The target is Protein C10 from Anaeramoeba flamelloides, or possibly one domain of it.

Target sequence: MTQIPELSEEKALEAIKEVIAQFDLTENEEKMKVAKEEAGSDLQKMLQIVMPVAIEIQKPIAKKYGFTEDQLGLTQFTMAIKKWEATNEEIKKYGNQLKAKYMPKMN

Starting minibinder, 70 residues: DEKIKKLLDRMELFFQVMFDYEDFSIEILEAGIKILENIIKETKDKRIIKRAKELKKYLEEKLEIAKKSQ

Modelled complex:
């Protein structure tokens, strides 16, 4: 079994804050806005149009913290951060902000 | 099948890793189930079918919980 990189609580907080900061950059906000406008309220379009944009924004940060620069690495990076949400309210707060970046509008 | 595999990879990340079941509306859960039904119908790759059926079961369980909470 390949060993999955882990993050300390301190590094997980640093990482999620950096992820949110990257989404808040004007160029990335615009990329996400355009993608969400194209996807509308359609979940399949969100998965096919919005998620790739969001994944590309996060990959360099995952790489910085020792995860591979691909979807497997991003999945592991996300899991490594989420494990702290149960016991760290600040990590949970930033995690909720990340979730809001992805969630499509339904209705 | 490459397109289908990527879609399934993203669904697994979205529904099982990024979010907790409490984050999903009934509408999102129903939409996810429909996408998975189409994947199962449109591919012959048994590994993809197995993964899609497992995720579909997960979403159906969460949908049932969400309906009871209304």
């Amino acid at each position: 079994m390949t060993q999955i990189p882990e993050l300390s609580e301190e590094k997980a907080l640093e990482a999620i804050k950096e992820v949110i900061a990257q989404f808040d950059l004007t160029e990335n906000e615009e990329k996400m806005k355009v993608a969400k406008e194209e996807a509308g309220s359609d979940l399949q379009k969100m998965l096919q149009i919005v998620m790739p944009v969001a994944i590309e924004i996060q990959k360099p940060i995952a790489k910085k913290y020792g995860f591979t620069e691909d979807q497997l690495g991003l999945t592991q990076f996300t899991m490594a951060i989420k494990k702290w949400e149960a016991t760290n309210e600040e990590i949970k707060k930033y995690g909720n902000q990340l979730k809001a970046k992805y969630m499509p509008k339904m209705n | 099948d490459e397109k289908i595999k990527k879609l399934l990879d993203r669904m697994e990340l979205f529904f099982q890793v990024m979010f907790d079941y409490e984050d999903f509306s009934i509408e999102i859960l129903e939409a996810g189930i429909k996408i998975l039904e189409n994947i199962i119908k449109e591919t012959k790759d048994k590994r993809i079918i197995k993964r899609a059926k497992e995720l579909k079961k997960y979403l159906e369980e969460k949908l049932e919980i969400a309906k009871k909470s209304q």

The site is largely helical. Target Leu43, Leu47 and Met51 form a hydrophobic patch, Thr75, Thr78, Tyr102 and Met103 extend the surface, and Lys82, Lys92 and Lys99 supply positive charge. The binder meets it with two helices and their connecting loop. All structures and binding effects here come from prediction, not laboratory measurement. Each design mutates the parent, meaning the best sequence so far.

## Design 1

Versus the parent, Leu7 to His with Phe19 to Gln is predicted to bind worse. His7, in the first helix, keeps target Leu47. In the loop, Gln19 leaves target Lys99, Tyr102 and Met103 for Lys82. Lost nonpolar packing may be the cost, though either mutation could be responsible.

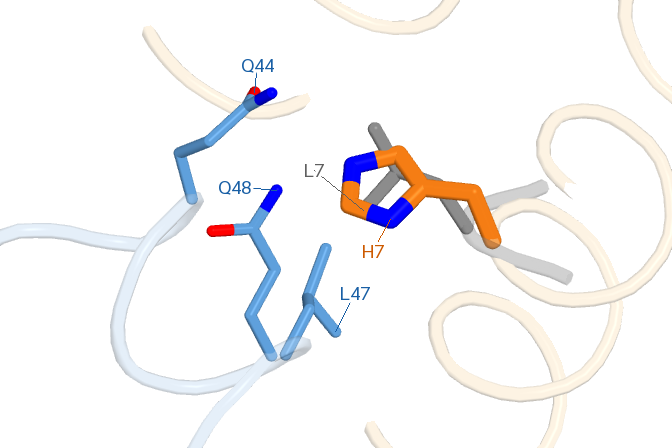
Leu7 to His, old side chain gray and new orange, with target Gln44, Leu47 and Gln48 in blue. Only one of the repeated predictions is pictured each time, with dashes for its possible hydrogen bonds; some don't hold up in repeat predictions, and the text doesn't count them.

## Design 2

Once Leu7 to Tyr and Ile28 to Phe are in the sequence, predicted affinity is about unchanged. The binder shifts: Tyr7 trades target Leu47 for Gln44 and a hydrogen bond to Gln48, while Phe28, in the second helix, trades target Met103 and Met106 for Leu43 and Pro104. Neither is kept.

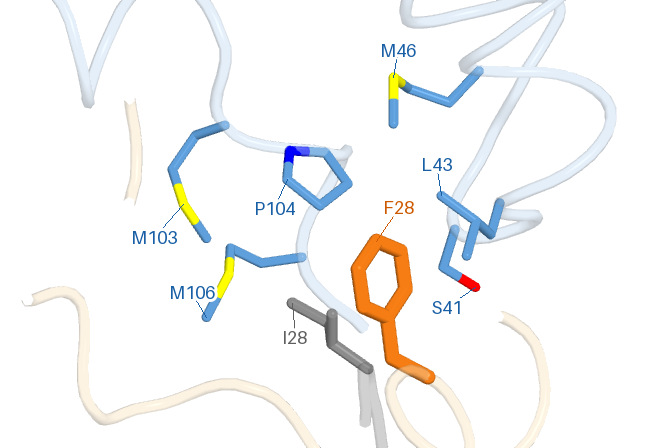
Ile28 to Phe, with target Leu43, Met103, Pro104 and Met106.

## Design 3

The binder is changed by Leu13 to Phe and Met18 to Leu. What follows is a predicted enhancement of binding. Both first-helix positions retain their contacts, while Phe13 adds target Leu74 and Tyr102, and Leu18 adds target Leu98. Broader hydrophobic contact probably explains their joint gain. Both carry forward.

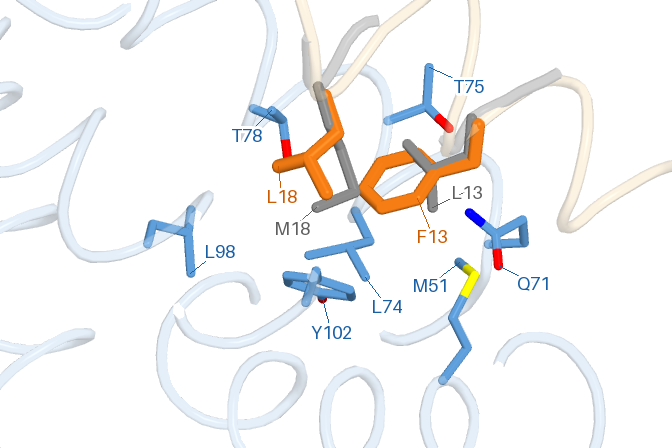
Leu13 to Phe and Met18 to Leu, with target Met51, Leu74, Leu98 and Tyr102.

## Design 4

The expected effect of Leu7 to Ala with Glu27 to Asp is weaker binding. Ala7 no longer reaches target Gln44 and Leu47. Binder position 27 has no stable contact before or after, so the shortening at 7 seems the likelier cause. The parent stays.

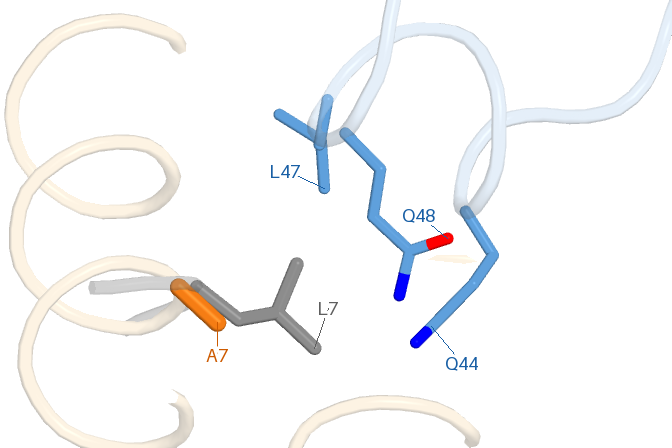
Leu7 to Ala, with target Gln44, Leu47 and Gln48.

## Design 5

For the Phe19 to Met, Ile28 to Leu variant, computed affinity improves. Met19 holds target Lys99 and Met103 but releases Tyr102. Leu28 lies against target Leu43 instead of Met103 and Met106. These contacts do not readily explain the gain. This becomes the parent.

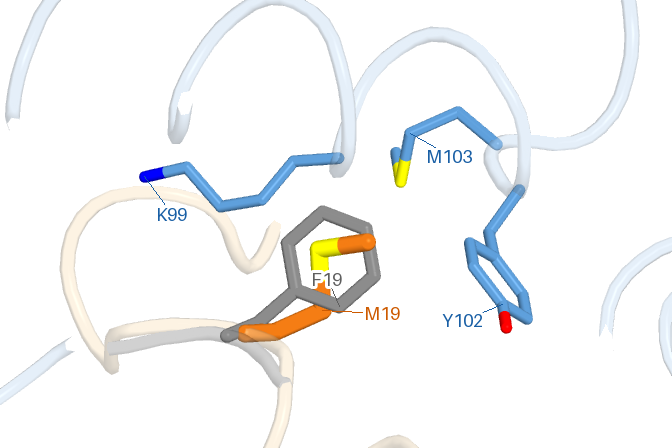
Phe19 to Met, with target Lys99, Tyr102 and Met103.

## Design 6

Versus the parent, Val17 to Glu with Asp20 to Asn is predicted to bind worse. Binder Asp20 forms salt bridges with target Lys82, Lys92 and Lys99, whereas neutral Asn20 only hydrogen-bonds to Lys82. Glu17 exchanges target Thr78 for Met79, bringing charge near a nonpolar side chain. Either change could hurt, and both are dropped.

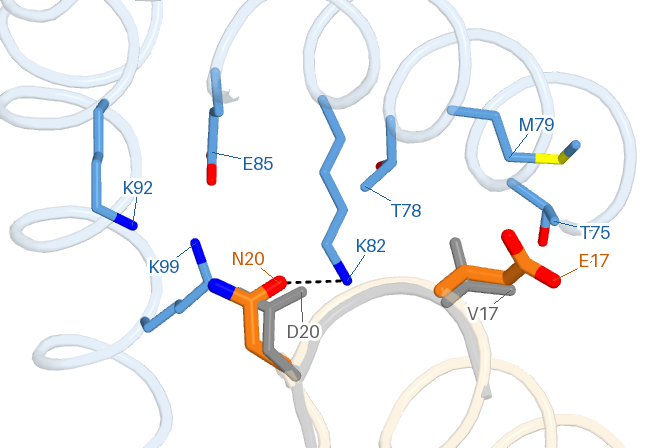
Val17 to Glu and Asp20 to Asn, with target Met79, Lys82, Lys92 and Lys99.

## Design 7

Once Asp20 to Glu and Leu28 to Gln are in place, modelled affinity is lower. Glu20 retains the charge but bridges only target Lys92, suggesting that side-chain length matters too. Polar Gln28 merely grazes target Leu43, where leucine made firm contact. The parent stands.

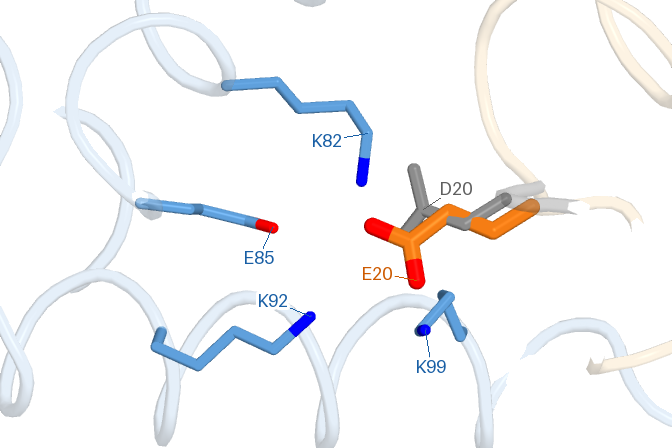
Asp20 to Glu, with target Lys82, Glu85, Lys92 and Lys99.

## Design 8

The binder takes Leu18 to Met and Met19 to Tyr, and the predicted result is impaired binding. Met18 loses target Leu98. Tyr19 gains target Tyr102 and hydrogen bonds to the backbone of Lys99 and Met103, but binder Phe13 loses target Tyr102 and binder Asp20 loses target Lys92. The losses apparently outweigh the new bonds, and neither mutation stays.

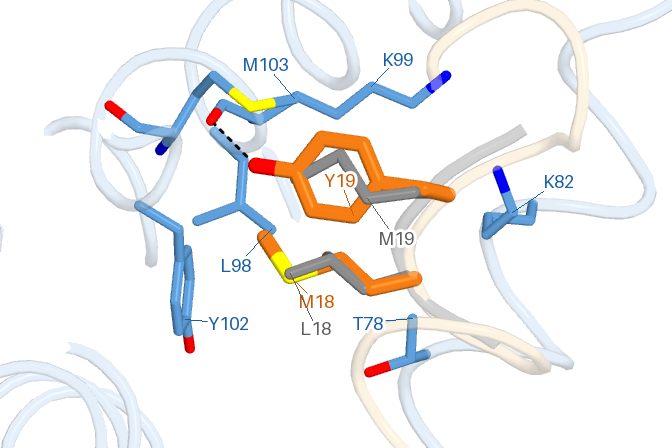
Leu18 to Met and Met19 to Tyr, with target Leu98, Lys99, Tyr102 and Met103.

## Design 9

The expected effect of Val17 to Trp with Leu18 to Met is that binding weakens. Bulky Trp17 swaps target Thr78 for Met79. Met18 keeps target Leu98 this time but loses its backbone hydrogen bond to target Lys82. Binder Phe13 again parts from target Tyr102, possibly a cost of the shared Met18. Both are dropped.

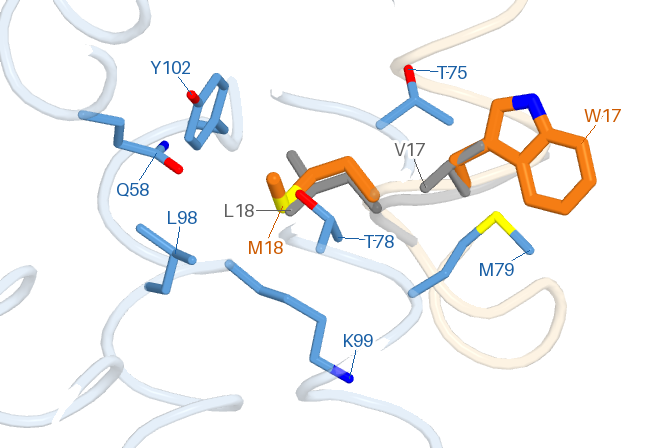
Val17 to Trp and Leu18 to Met, with target Thr78, Met79, Leu98 and Tyr102.

## Design 10

For the Phe13 to Trp, Ile35 to Leu variant, predicted affinity holds about steady. Trp13 covers much the same surface as phenylalanine and hydrogen-bonds to target Thr78, so a larger ring seems to fit. Leu35, in the second helix, preserves contact with target Leu43 and Gln44. The parent stays.

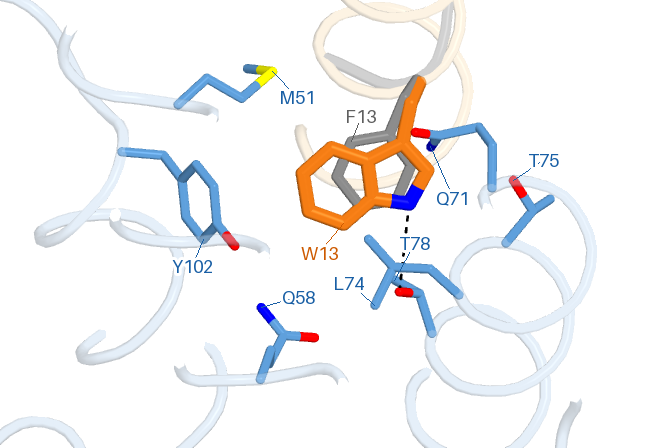
Phe13 to Trp, with target Met51, Leu74, Thr75, Thr78 and Tyr102.

## Design 11

Versus the parent, Lys3 to Asn with Ala31 to Tyr is computed to bind worse. Binder position 3 makes no lasting contact either way. Tyr31, in the second helix, keeps target Leu43 and adds a hydrogen bond to Asp42. The contacts leave the decline unexplained, and neither mutation is kept.

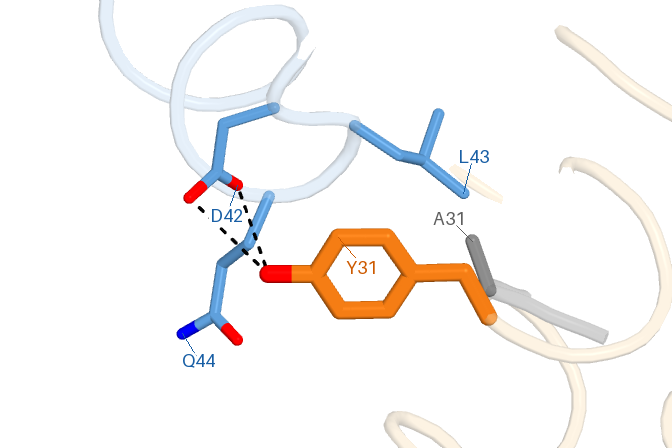
Ala31 to Tyr, with target Asp42, Leu43 and Gln44.

## Design 12

Once Met11 to Leu and Val17 to Ile are in the sequence, expected affinity is essentially unchanged. Leu11 still rests on target Leu47, and Ile17 adds target Met79 to Thr75 and Thr78. Both preserve the first helix's nonpolar character, which may explain the tie. Neither carries forward.

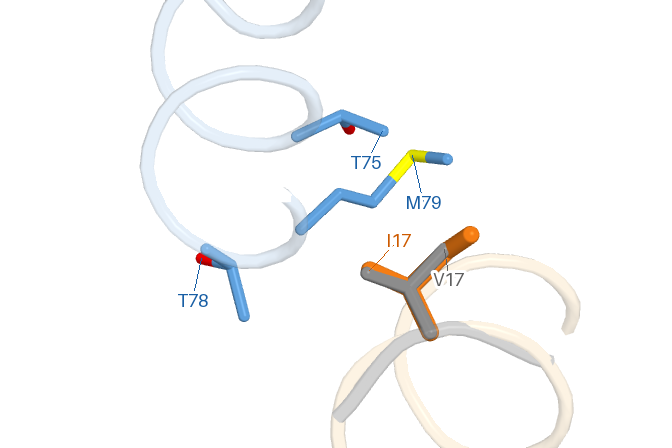
Val17 to Ile, with target Thr75, Thr78 and Met79.

## Design 13

The binder is changed by Val17 to Gly and Leu28 to Val. What follows is a large predicted impairment. Gly17 has no side chain to cover target Thr75 and Thr78, and may also loosen the helix. The shorter Val28 only brushes target Leu43 and Met106. The parent stands.

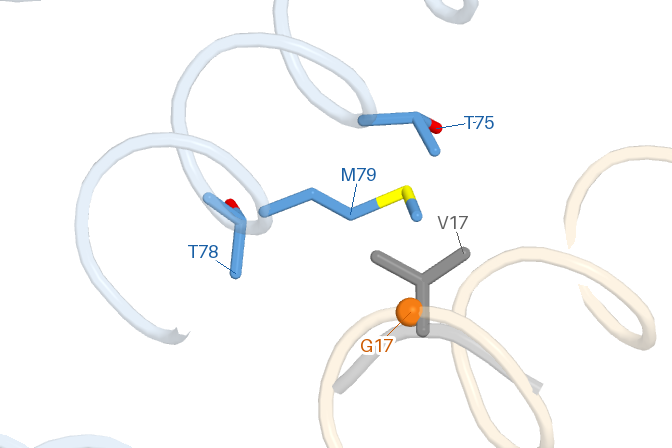
Val17 to Gly, with target Thr75, Thr78 and Met79.

## Design 14

The predicted effect of Arg10 to Lys with Gly32 to Ser is weaker binding. Lys10 still lies along target Leu47, Met51 and Pro52 but lacks arginine's hydrogen bond to the Leu47 backbone. Ser32, like glycine, hardly meets target Leu43, while binder Phe15 and Ala31 lose hold of it. Either loss may matter, and both mutations are dropped.

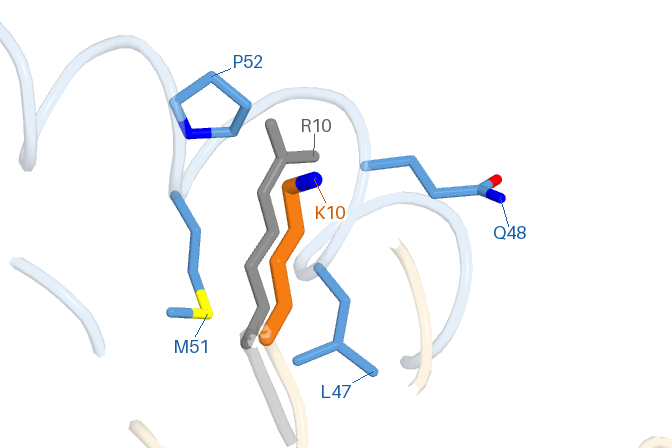
Arg10 to Lys, with target Leu47, Met51 and Pro52.

## Design 15

For the Met19 to Gln, Ile35 to Gln variant, modelled affinity stays roughly level. Unlike in design 1, Gln19 remains on target Lys99 and Met103, and it hydrogen-bonds to the Lys99 backbone. That may offset Gln35 giving up close contact with target Leu43 and Gln44. The parent stays.

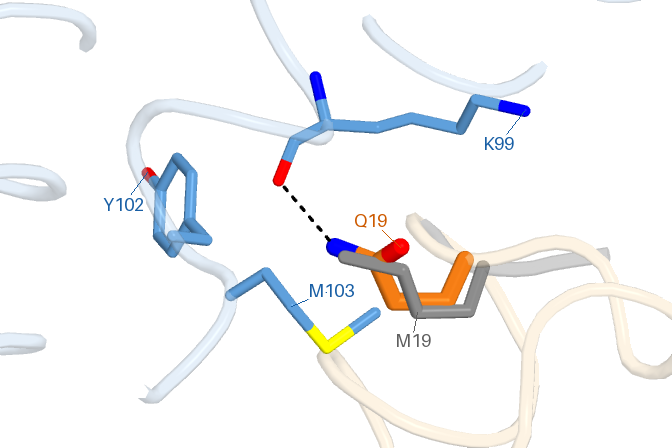
Met19 to Gln, with target Lys99, Tyr102 and Met103.

## Design 16

Versus the parent, Met11 to Ala with Ala31 to Gln is predicted to bind better. Ala11 nearly lets go of target Leu47, while Gln31 keeps target Leu43 and hydrogen-bonds to the backbone of Ser41 and Leu43. Binder Phe14, Glu27 and Leu28 gain target Leu43, Met106 and Pro104, respectively. The new bonds plausibly help, though neither mutation is tested alone. Both are kept.

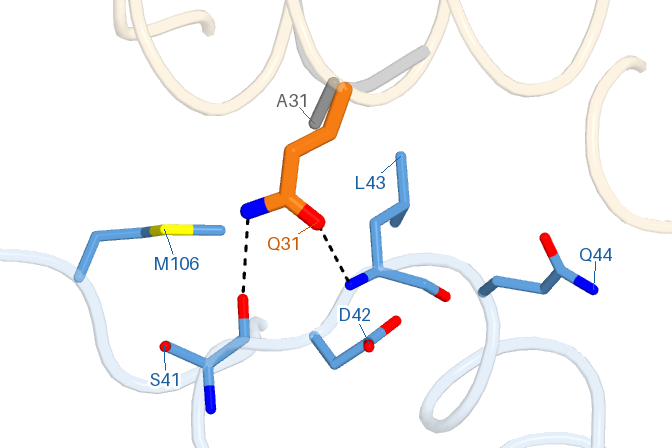
Ala31 to Gln, with target Ser41, Asp42 and Leu43.

## Final design and target preferences

Design 16 is the best overall, with a confidently modelled interface and far better predicted binding than the start. It carries Met11 to Ala, Leu13 to Phe, Met18 to Leu, Phe19 to Met, Ile28 to Leu and Ala31 to Gln.

Final sequence: DEKIKKLLDRAEFFFQVLMDYEDFSIELLEQGIKILENIIKETKDKRIIKRAKELKKYLEEKLEIAKKSQ

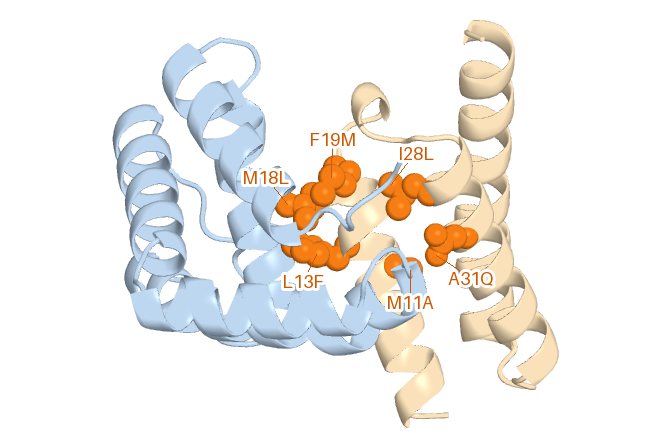
The final complex, target pale blue and binder pale orange, with side chains that differ from the start as orange spheres.

Because mutations come in pairs, preferences at single positions are inferences. On the binder's first helix, the predictions favor an aromatic ring at 13 against target Met51, Leu74 and Tyr102, and leucine at 18 against target Leu98. They also favor valine or isoleucine at 17, a sizeable side chain such as leucine at 7, and arginine at 10 to reach the target backbone. Binder Phe14, never varied, covers the hydrophobic patch.

In the loop, they favor aspartate at 20 among the target lysines, and methionine at 19, where glutamine's result depends on context. On the second helix, they favor leucine at 28 and glutamine at 31, both around target Leu43.

The predictions disfavor designs with glycine, glutamate or tryptophan at binder position 17, asparagine or glutamate at 20, valine or glutamine at 28, or a return to methionine at 18. Added hydrogen bonds are not enough in themselves, as the designs with tyrosine at 19 or 31 suggest.